# Fitting a nanobody to a SipL SPOCS domain

How can a binder cover a surface where greasy and charged side chains lie close together? Burying valines is rewarding, but taking water away from a glutamate or an arginine is costly unless a polar partner replaces it. The target here, a SipL SPOCS domain-containing protein from Eubacteriales, offers this mixture across its strands and neighboring loops.

Target sequence, possibly one domain of the protein: MGKKELQVPVVVGVGSEQFFIEKEIKVSPPSPPIFEIKEIKKWIEVYDVKVIPGKVIFNAYLWKNIVYKTVEHVHDDSVNGPVFHLTTKIPFGGFVTICPVEGEKVCPGDTPELIEAVVEGEIDDLQSKTIVCGVPAYEKLLEKVVVRLTFKVVRVQHVTVDEFKDKDKDKDKEKDKDKCKDYDKDYDKEKFCAKEAFPYKGRYY

Starting nanobody (VHH): QVQLQESGGGLVQPGGSLRLSCAASGSTLKILLNGWYRQPPGKQREWVATILFNGKINYADSVKGRFAISRDNAKNTVYLQMNDLKPEDTAVYYCNALTRISSSWGQGTQVTVSS

A model of the two together, with the target as the first chain:
Amino acid sequence: MGKKELQVPVVVGVGSEQFFIEKEIKVSPPSPPIFEIKEIKKWIEVYDVKVIPGKVIFNAYLWKNIVYKTVEHVHDDSVNGPVFHLTTKIPFGGFVTICPVEGEKVCPGDTPELIEAVVEGEIDDLQSKTIVCGVPAYEKLLEKVVVRLTFKVVRVQHVTVDEFKDKDKDKDKEKDKDKCKDYDKDYDKEKFCAKEAFPYKGRYY
Amino acid sequence: QVQLQESGGGLVQPGGSLRLSCAASGSTLKILLNGWYRQPPGKQREWVATILFNGKINYADSVKGRFAISRDNAKNTVYLQMNDLKPEDTAVYYCNALTRISSSWGQGTQVTVSS
């Protein structure tokens, strides 16, 4: 049947931000202290995601699974002991500034969607040294992590097949007008969203 | 539908360089985000670099300073310039793209860094 209008979620903005997490993880007690870390796995669980004007706010957990060796017996040239694991979650939260697509606004009631959540870098420092059967072991792990979250924000819109042909032309900025009245719009969206961490990197440091 | 085709992979010695390309076709929609990911042998796929439509670029720490992502809007192609390659950079490299209505992945290109 000829021409059709589709009701589809259309991206109105995209944003990406870094978050620093620092946490002391107590391993011992009640578990034996760490002789040697065998494996560490990390993943991010994002929840309670909400759109506010120009931003996405969220809560998340950084999950960490640590598989480690312990000391139970030492004799001659040998150290043996059980392998333990610790699985824990570190809560964090924040906001991601969303760069609107030309002619769009990011409004409350729009739907946030997580594109990517990654660990960018990590330092794991073993802390609180103790001696078990004459061998050093550690009771704590100081975790320092940088994570990055990237969101898109979508709105269901009615579109025809031909509507998207005009978006590749830089035609017009009057579409900055939007129904999101609680939204501060003093910035040009390209200027606002082209900025990253420059203010802190370019200041004094 | 946006279709993505990677190219530029191959075998290279440590310290060498490669330039990966990801050409988008099959749509006139503006691409809002391009990403490069890689899957090393026996490991999970990991993020490498992202470029947003406003020019914001981010890199994983493991490639920062060695890799450069760029985009040629006229050719609808995103690039990953990889310099000072190391054996740990060996992986299948994937590109992706987000348009206003869809996301797409390429099929991947193999990069092997070995003597």

All structures and changes in binding described here come from computation, and none has been checked by experiment. Residues are numbered sequentially along each chain, not by an antibody scheme. Each round mutates the running best nanobody, initially the starting design, and is judged against it.

## Round 1

Problem: What does K56->Y in CDR2 do to binding?

Solution: Predicted affinity falls sharply. K56 hydrogen bonds to the backbone of target S16, though it sits near the like charge of target R148. Tyrosine removes that repulsion but loses the bond, and lies against target A194, K195 and A197 in a shifted pose. The new packing seems a poor trade for the original seating.

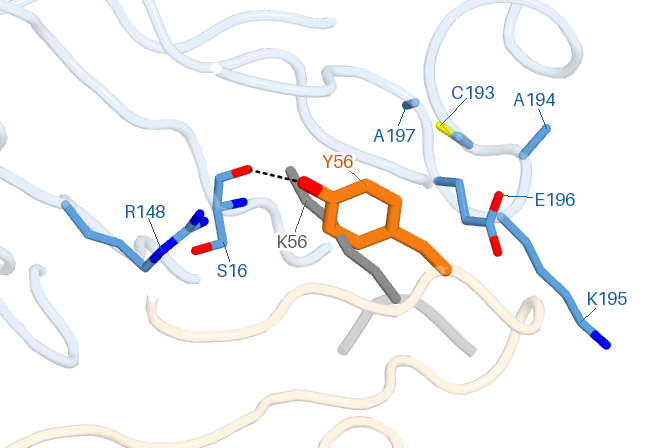
K56->Y near target S16, R148, A194, K195 and A197, with the old side chain gray, the new one orange and target residues blue. Dashes in these pictures mark polar contacts in a single prediction; the discussion ignores those that don't recur across predictions.

## Round 2

Problem: How does N58->H, also in CDR2, compare?

Solution: The variant is predicted to bind more tightly and becomes the running best. Like asparagine, histidine hydrogen bonds to target R148 and packs against it, while binder K56 loses its bond to target S16. The contacts show no obvious gain, though the flat ring may fit better against arginine's planar end.

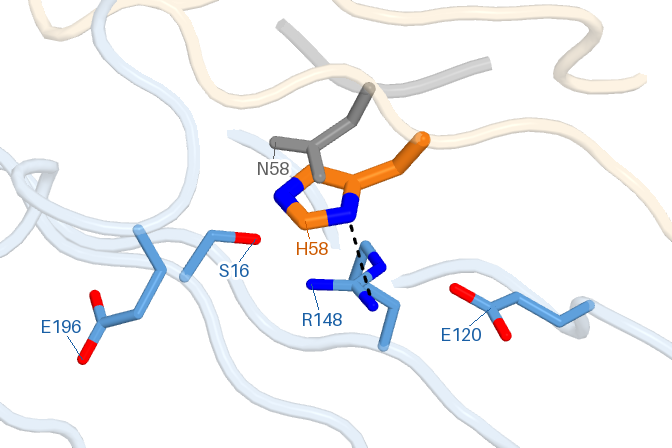
N58->H with target S16, E120 and R148.

## Round 3

Problem: What follows from combining F53->W in CDR2 with L98->Y in CDR3?

Solution: Predicted binding is much weaker. Tryptophan keeps phenylalanine's contacts with target V14 and C99 but loses V101. Tyrosine leaves target K152 to pack on I115 and bond to its backbone. Binder W47 and T50 gain hydrogen bonds, while H58 loses its bond to target R148. The larger rings may disturb the fit, but their effects cannot be separated.

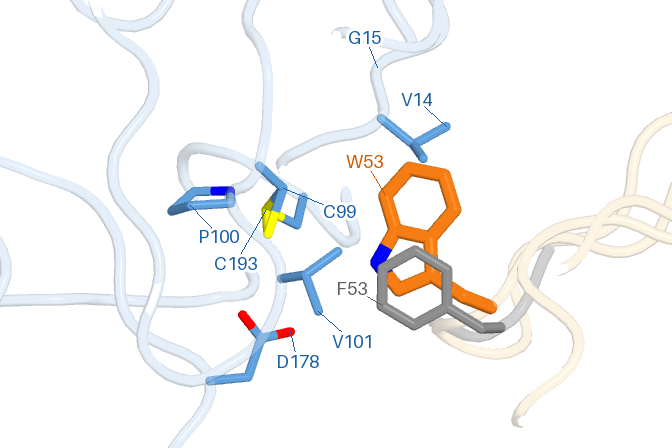
F53->W with target V14, C99 and V101.

## Round 4

Problem: What is the effect of F53->G alone?

Solution: The mutation is computed to be unfavorable. The phenyl ring covers target V14, C99 and V101, whereas glycine makes no lasting contact, and the pose shifts. Burying this nonpolar patch probably helps hold CDR2 in place.

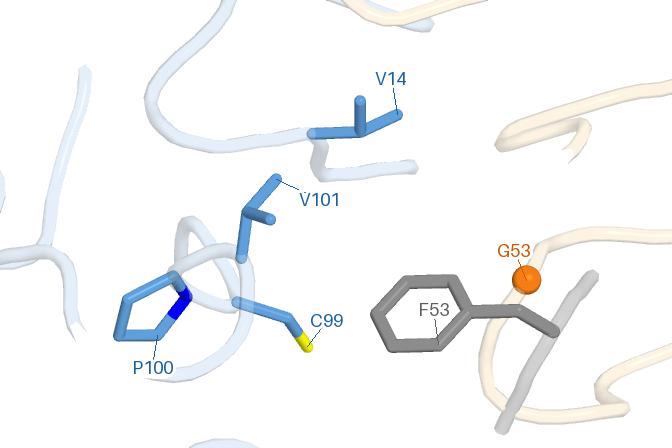
F53->G beside target V14, C99 and V101.

## Round 5

Problem: How does the design fare with Y59->A in CDR2 and R100->Y in CDR3?

Solution: Predicted affinity drops steeply. Position 59 only grazes target E120 before and after. Y100 retains arginine's packing on target V10 and V101 and its backbone pairing with V11, and reaches D168. It loses the salt bridge to target E104 and a further bond to the V11 backbone. These polar losses are the likelier cause, although Y59->A may contribute.

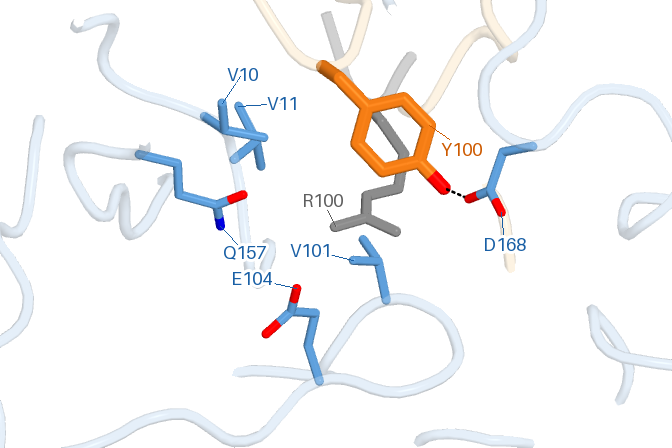
R100->Y among target V10, V11, V101, E104 and D168.

## Round 6

Problem: What happens with L98->F in CDR3?

Solution: This variant is predicted to bind far more weakly. Leucine rests against target K152, whose long hydrocarbon stem can act as a nonpolar surface. Phenylalanine packs on target I115 instead, and the pose shifts. Both side chains are hydrophobic, so shape or bulk probably makes the difference.

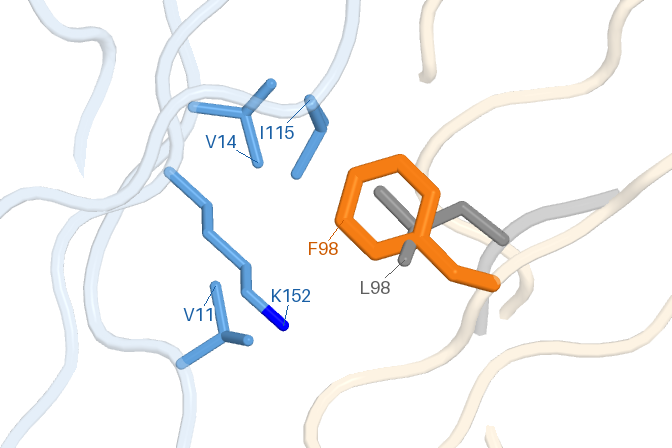
L98->F with target I115 and K152.

## Round 7

Problem: What comes of N34->D in CDR1 together with N54->D in CDR2?

Solution: The pair is predicted to be strongly deleterious. Position 34 has no stable target contact in either form, and position 54 goes from brushing target C99 to packing on it. The pose shifts, and binder W47 loses its packing on target R148. The new charges may be costly to shield from water, but the contacts single out neither mutation.

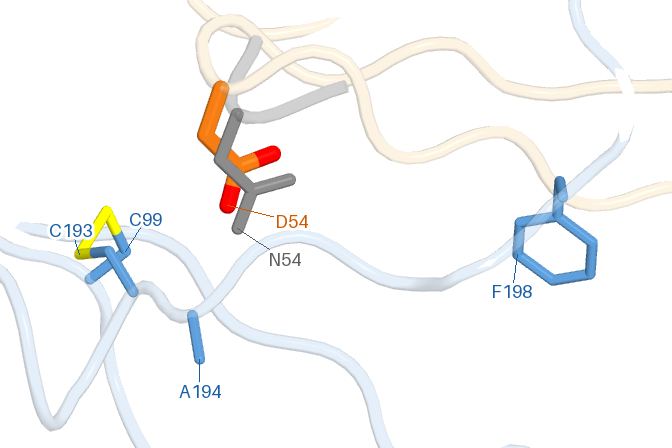
N54->D near target C99, C193 and F198.

## Round 8

Problem: How does binding respond to L52->S in CDR2?

Solution: Predicted affinity falls by a wide margin. Leucine makes only glancing contact with target V14 and S16, and serine has no persistent contact at all. So small a loss hardly explains the result; leucine may also support the shape of its loop.

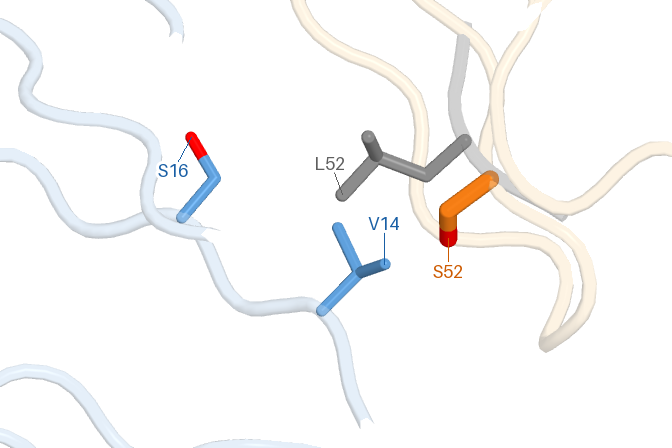
L52->S beside target V14 and S16.

## Round 9

Problem: What does L32->N in CDR1 bring?

Solution: The change is computed to be highly unfavorable. Leucine nestles among target V11, V14 and V101, and with asparagine the complex cannot be modelled reliably. An amide is similar in size, but valine side chains offer it no hydrogen bonds, which suggests that this spot needs a nonpolar group.

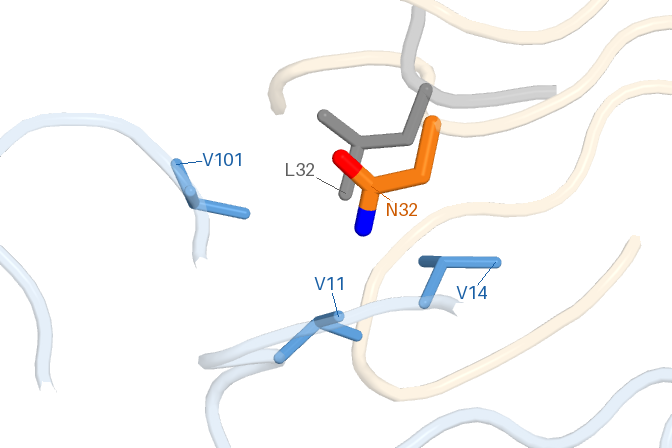
L32->N, with the variant laid onto the earlier pose, among target V11, V14 and V101.

## Round 10

Problem: What is the outcome of R100->S in CDR3?

Solution: Predicted binding is far weaker. Of arginine's contacts, only the backbone pairing with target V11 survives, leaving no packing on V10 or V101 and no salt bridge to E104. The pose shifts, with binder K56 regaining its bond to target S16 and H58 losing its bond to R148. Alongside round 5, this suggests that arginine supplies both reach and charge.

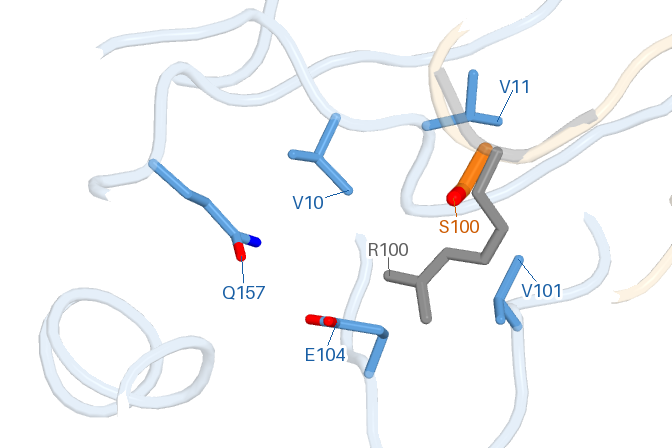
R100->S with target V10, V11, V101 and E104.

## Round 11

Problem: How do F53->K in CDR2 and I101->L in CDR3 perform together?

Solution: The double mutant is predicted to bind much more weakly. Lysine holds none of phenylalanine's contacts with target V14, C99 and V101. Leucine packs on target V10, which isoleucine only skims, while binder R100 loses its packing on target E104. Uncovering the nonpolar patch is a plausible cause, as in round 4, though I101->L is not tested separately.

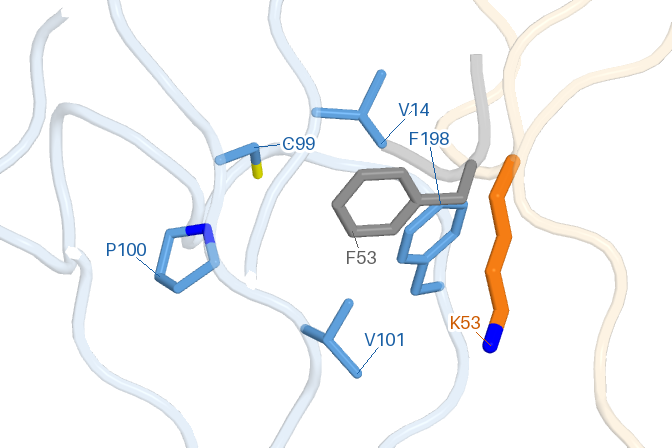
F53->K near target V14, C99 and V101.

## Round 12

Problem: What results from L32->P in CDR1 plus Y59->H in CDR2?

Solution: Predicted affinity falls heavily. No dependable pose emerges, so new contacts cannot be read. L32 sits among target V11, V14 and V101, whereas Y59 scarcely meets E120. Proline's shorter reach and constrained backbone make it the stronger suspect, without clearing histidine.

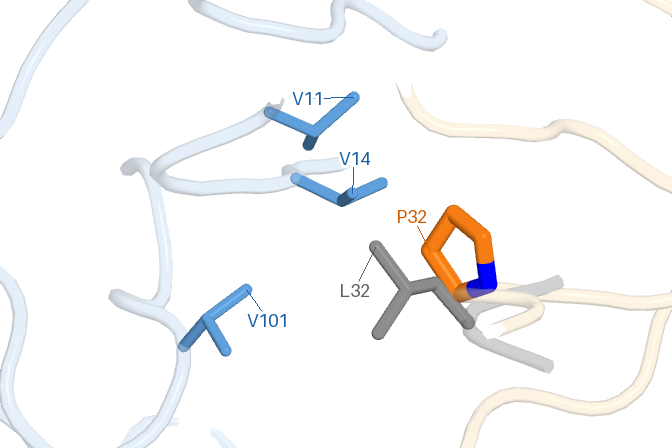
L32->P, with the variant overlaid on the earlier pose, beside target V11, V14 and V101.

## Round 13

Problem: What do L33->R in CDR1 and H58->L in CDR2 do as a pair?

Solution: The combination is predicted to be deleterious. L33 lightly touches target V14, I115 and T150; arginine packs on I115 and forms a salt bridge with E116. L58 still lies against target R148 but cannot hydrogen bond through its side chain. The pose shifts, and binder W47 gains packing on target E116 while losing E120. Whichever mutation is responsible, a new salt bridge does not guarantee a net gain.

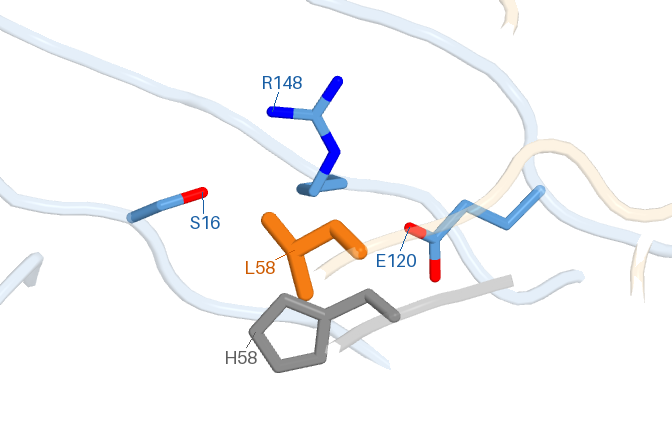
H58->L with target S16, E120 and R148.

## Round 14

Problem: How does L98->G in CDR3 affect the design?

Solution: Predicted binding weakens greatly. Glycine has no side chain to replace leucine against target K152, and the binder's placement becomes uncertain. Since phenylalanine also fares badly here, the position seems to need leucine's intermediate size and branched shape.

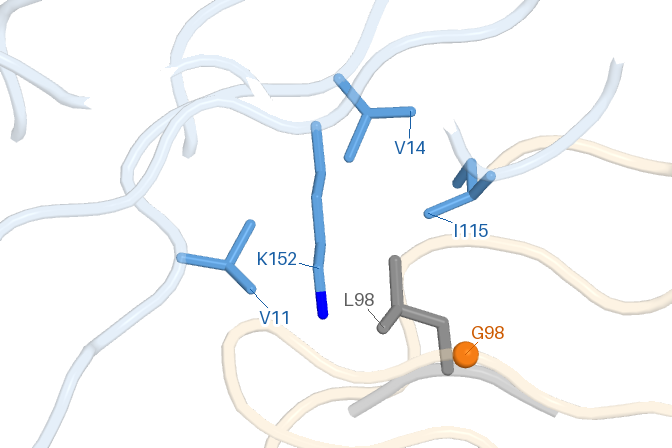
L98->G, with the variant placed on the earlier pose, near target I115 and K152.

## Round 15

Problem: What happens when F53->Y in CDR2 accompanies L98->S in CDR3?

Solution: Together they are computed to be very unfavorable, and no trustworthy pose is found. Tyrosine adds a hydroxyl to the ring that covers target V14, C99 and V101, while serine shortens the side chain that meets target K152. Round 14 suggests that shrinking position 98 could suffice, so tyrosine's own effect remains open.

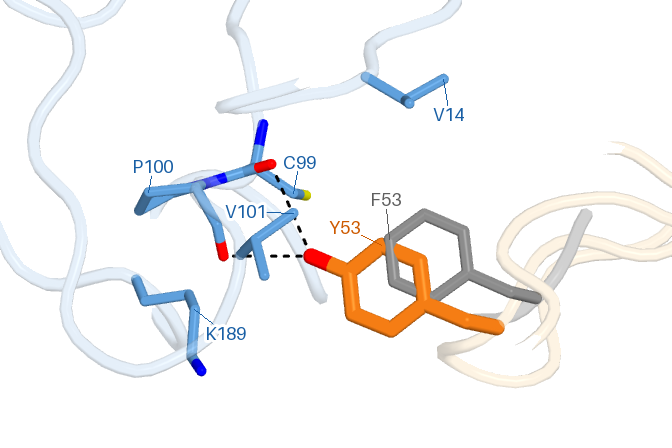
F53->Y with target V14, C99 and V101.

## Round 16

Problem: What is the result of T50->P in CDR2 with L98->Y in CDR3?

Solution: Predicted affinity is much lower. Proline gives up threonine's hydrogen bond to target E116 and just brushes V146. The binder takes a different pose, with Y98 against target Q18, R148 and F192 rather than K152. Either the lost bond or the bulky ring could unsettle the original arrangement.

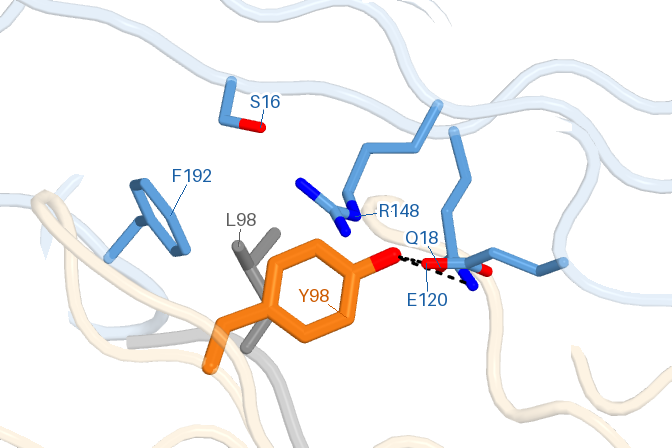
L98->Y, with the old binder laid onto the new pose, near target Q18, R148 and F192.

## Round 17

Problem: How do L33->M in CDR1 and N54->Y in CDR2 fare together?

Solution: Predicted affinity rises, and this becomes the running best, keeping H58. Methionine packs on target I115, E116 and T150, where leucine makes only light contact. Tyrosine settles against target C99, which asparagine hardly reaches. Binder W47 gains a hydrogen bond to target E116, while H58 loses its bond to R148. Fuller packing by uncharged side chains may explain the gain, but the credit belongs to the pair.

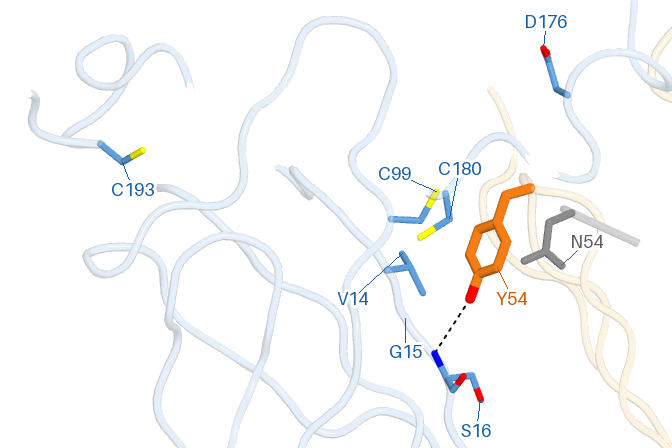
N54->Y with target V14, C99 and C193.

## Round 18

Problem: What does L52->Y in CDR2 do?

Solution: The variant is predicted to bind more weakly. Leucine only grazes target V14, S16 and T150, whereas tyrosine packs on all of them and hydrogen bonds to S16, R148 and T150. These richer contacts do not explain the decline. Strain or the cost of burying polar groups may outweigh them.

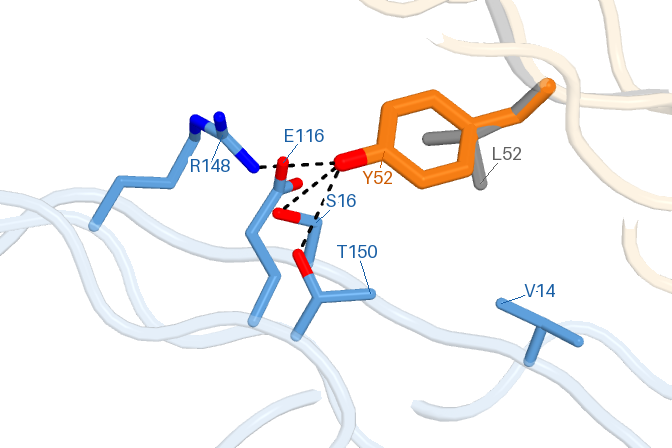
L52->Y, with the old binder laid onto the new pose, among target V14, S16, R148 and T150.

## What this target wants

The best design overall comes from round 17 and carries L33->M, N54->Y and N58->H. It is predicted to bind more tightly than the starting nanobody, with a confidently modelled interface.

Final sequence: QVQLQESGGGLVQPGGSLRLSCAASGSTLKILMNGWYRQPPGKQREWVATILFYGKIHYADSVKGRFAISRDNAKNTVYLQMNDLKPEDTAVYYCNALTRISSSWGQGTQVTVSS

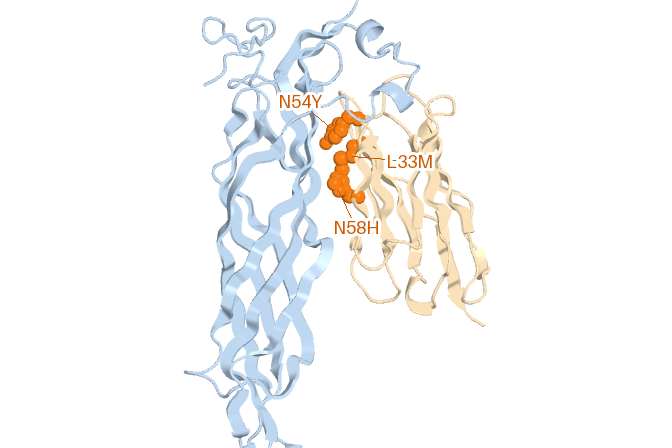
The whole final complex, with the target pale blue, the binder pale orange and side chains that differ from the start as orange spheres.

The predictions favor nonpolar cover for the target's valines, with binder L32 against V11, V14 and V101, and binder F53 across V14, C99 and V101. In CDR3 they favor leucine at 98, against target K152, and arginine at 100, which combines valine packing with a salt bridge to target E104. Leucine is also preferred at binder position 52, despite its sparse contacts.

The predicted gains come from histidine at 58, against target R148, and from methionine at 33 paired with tyrosine at 54. Binder Y37, W47 and T50 supply hydrogen bonds to target E116, D61 pairs its backbone with target E120, and L29 and I101 pack on target F164, though none of these is mutated alone.

The predictions argue against a polar residue at 32, stripping the ring from 53, replacing K56 with tyrosine, giving up arginine at 100, and either shrinking or enlarging the leucines at 52 and 98. On this surface they favor filling loose contacts while preserving the pose, and extra hydrogen bonds or salt bridges alone are a poor guide to predicted affinity.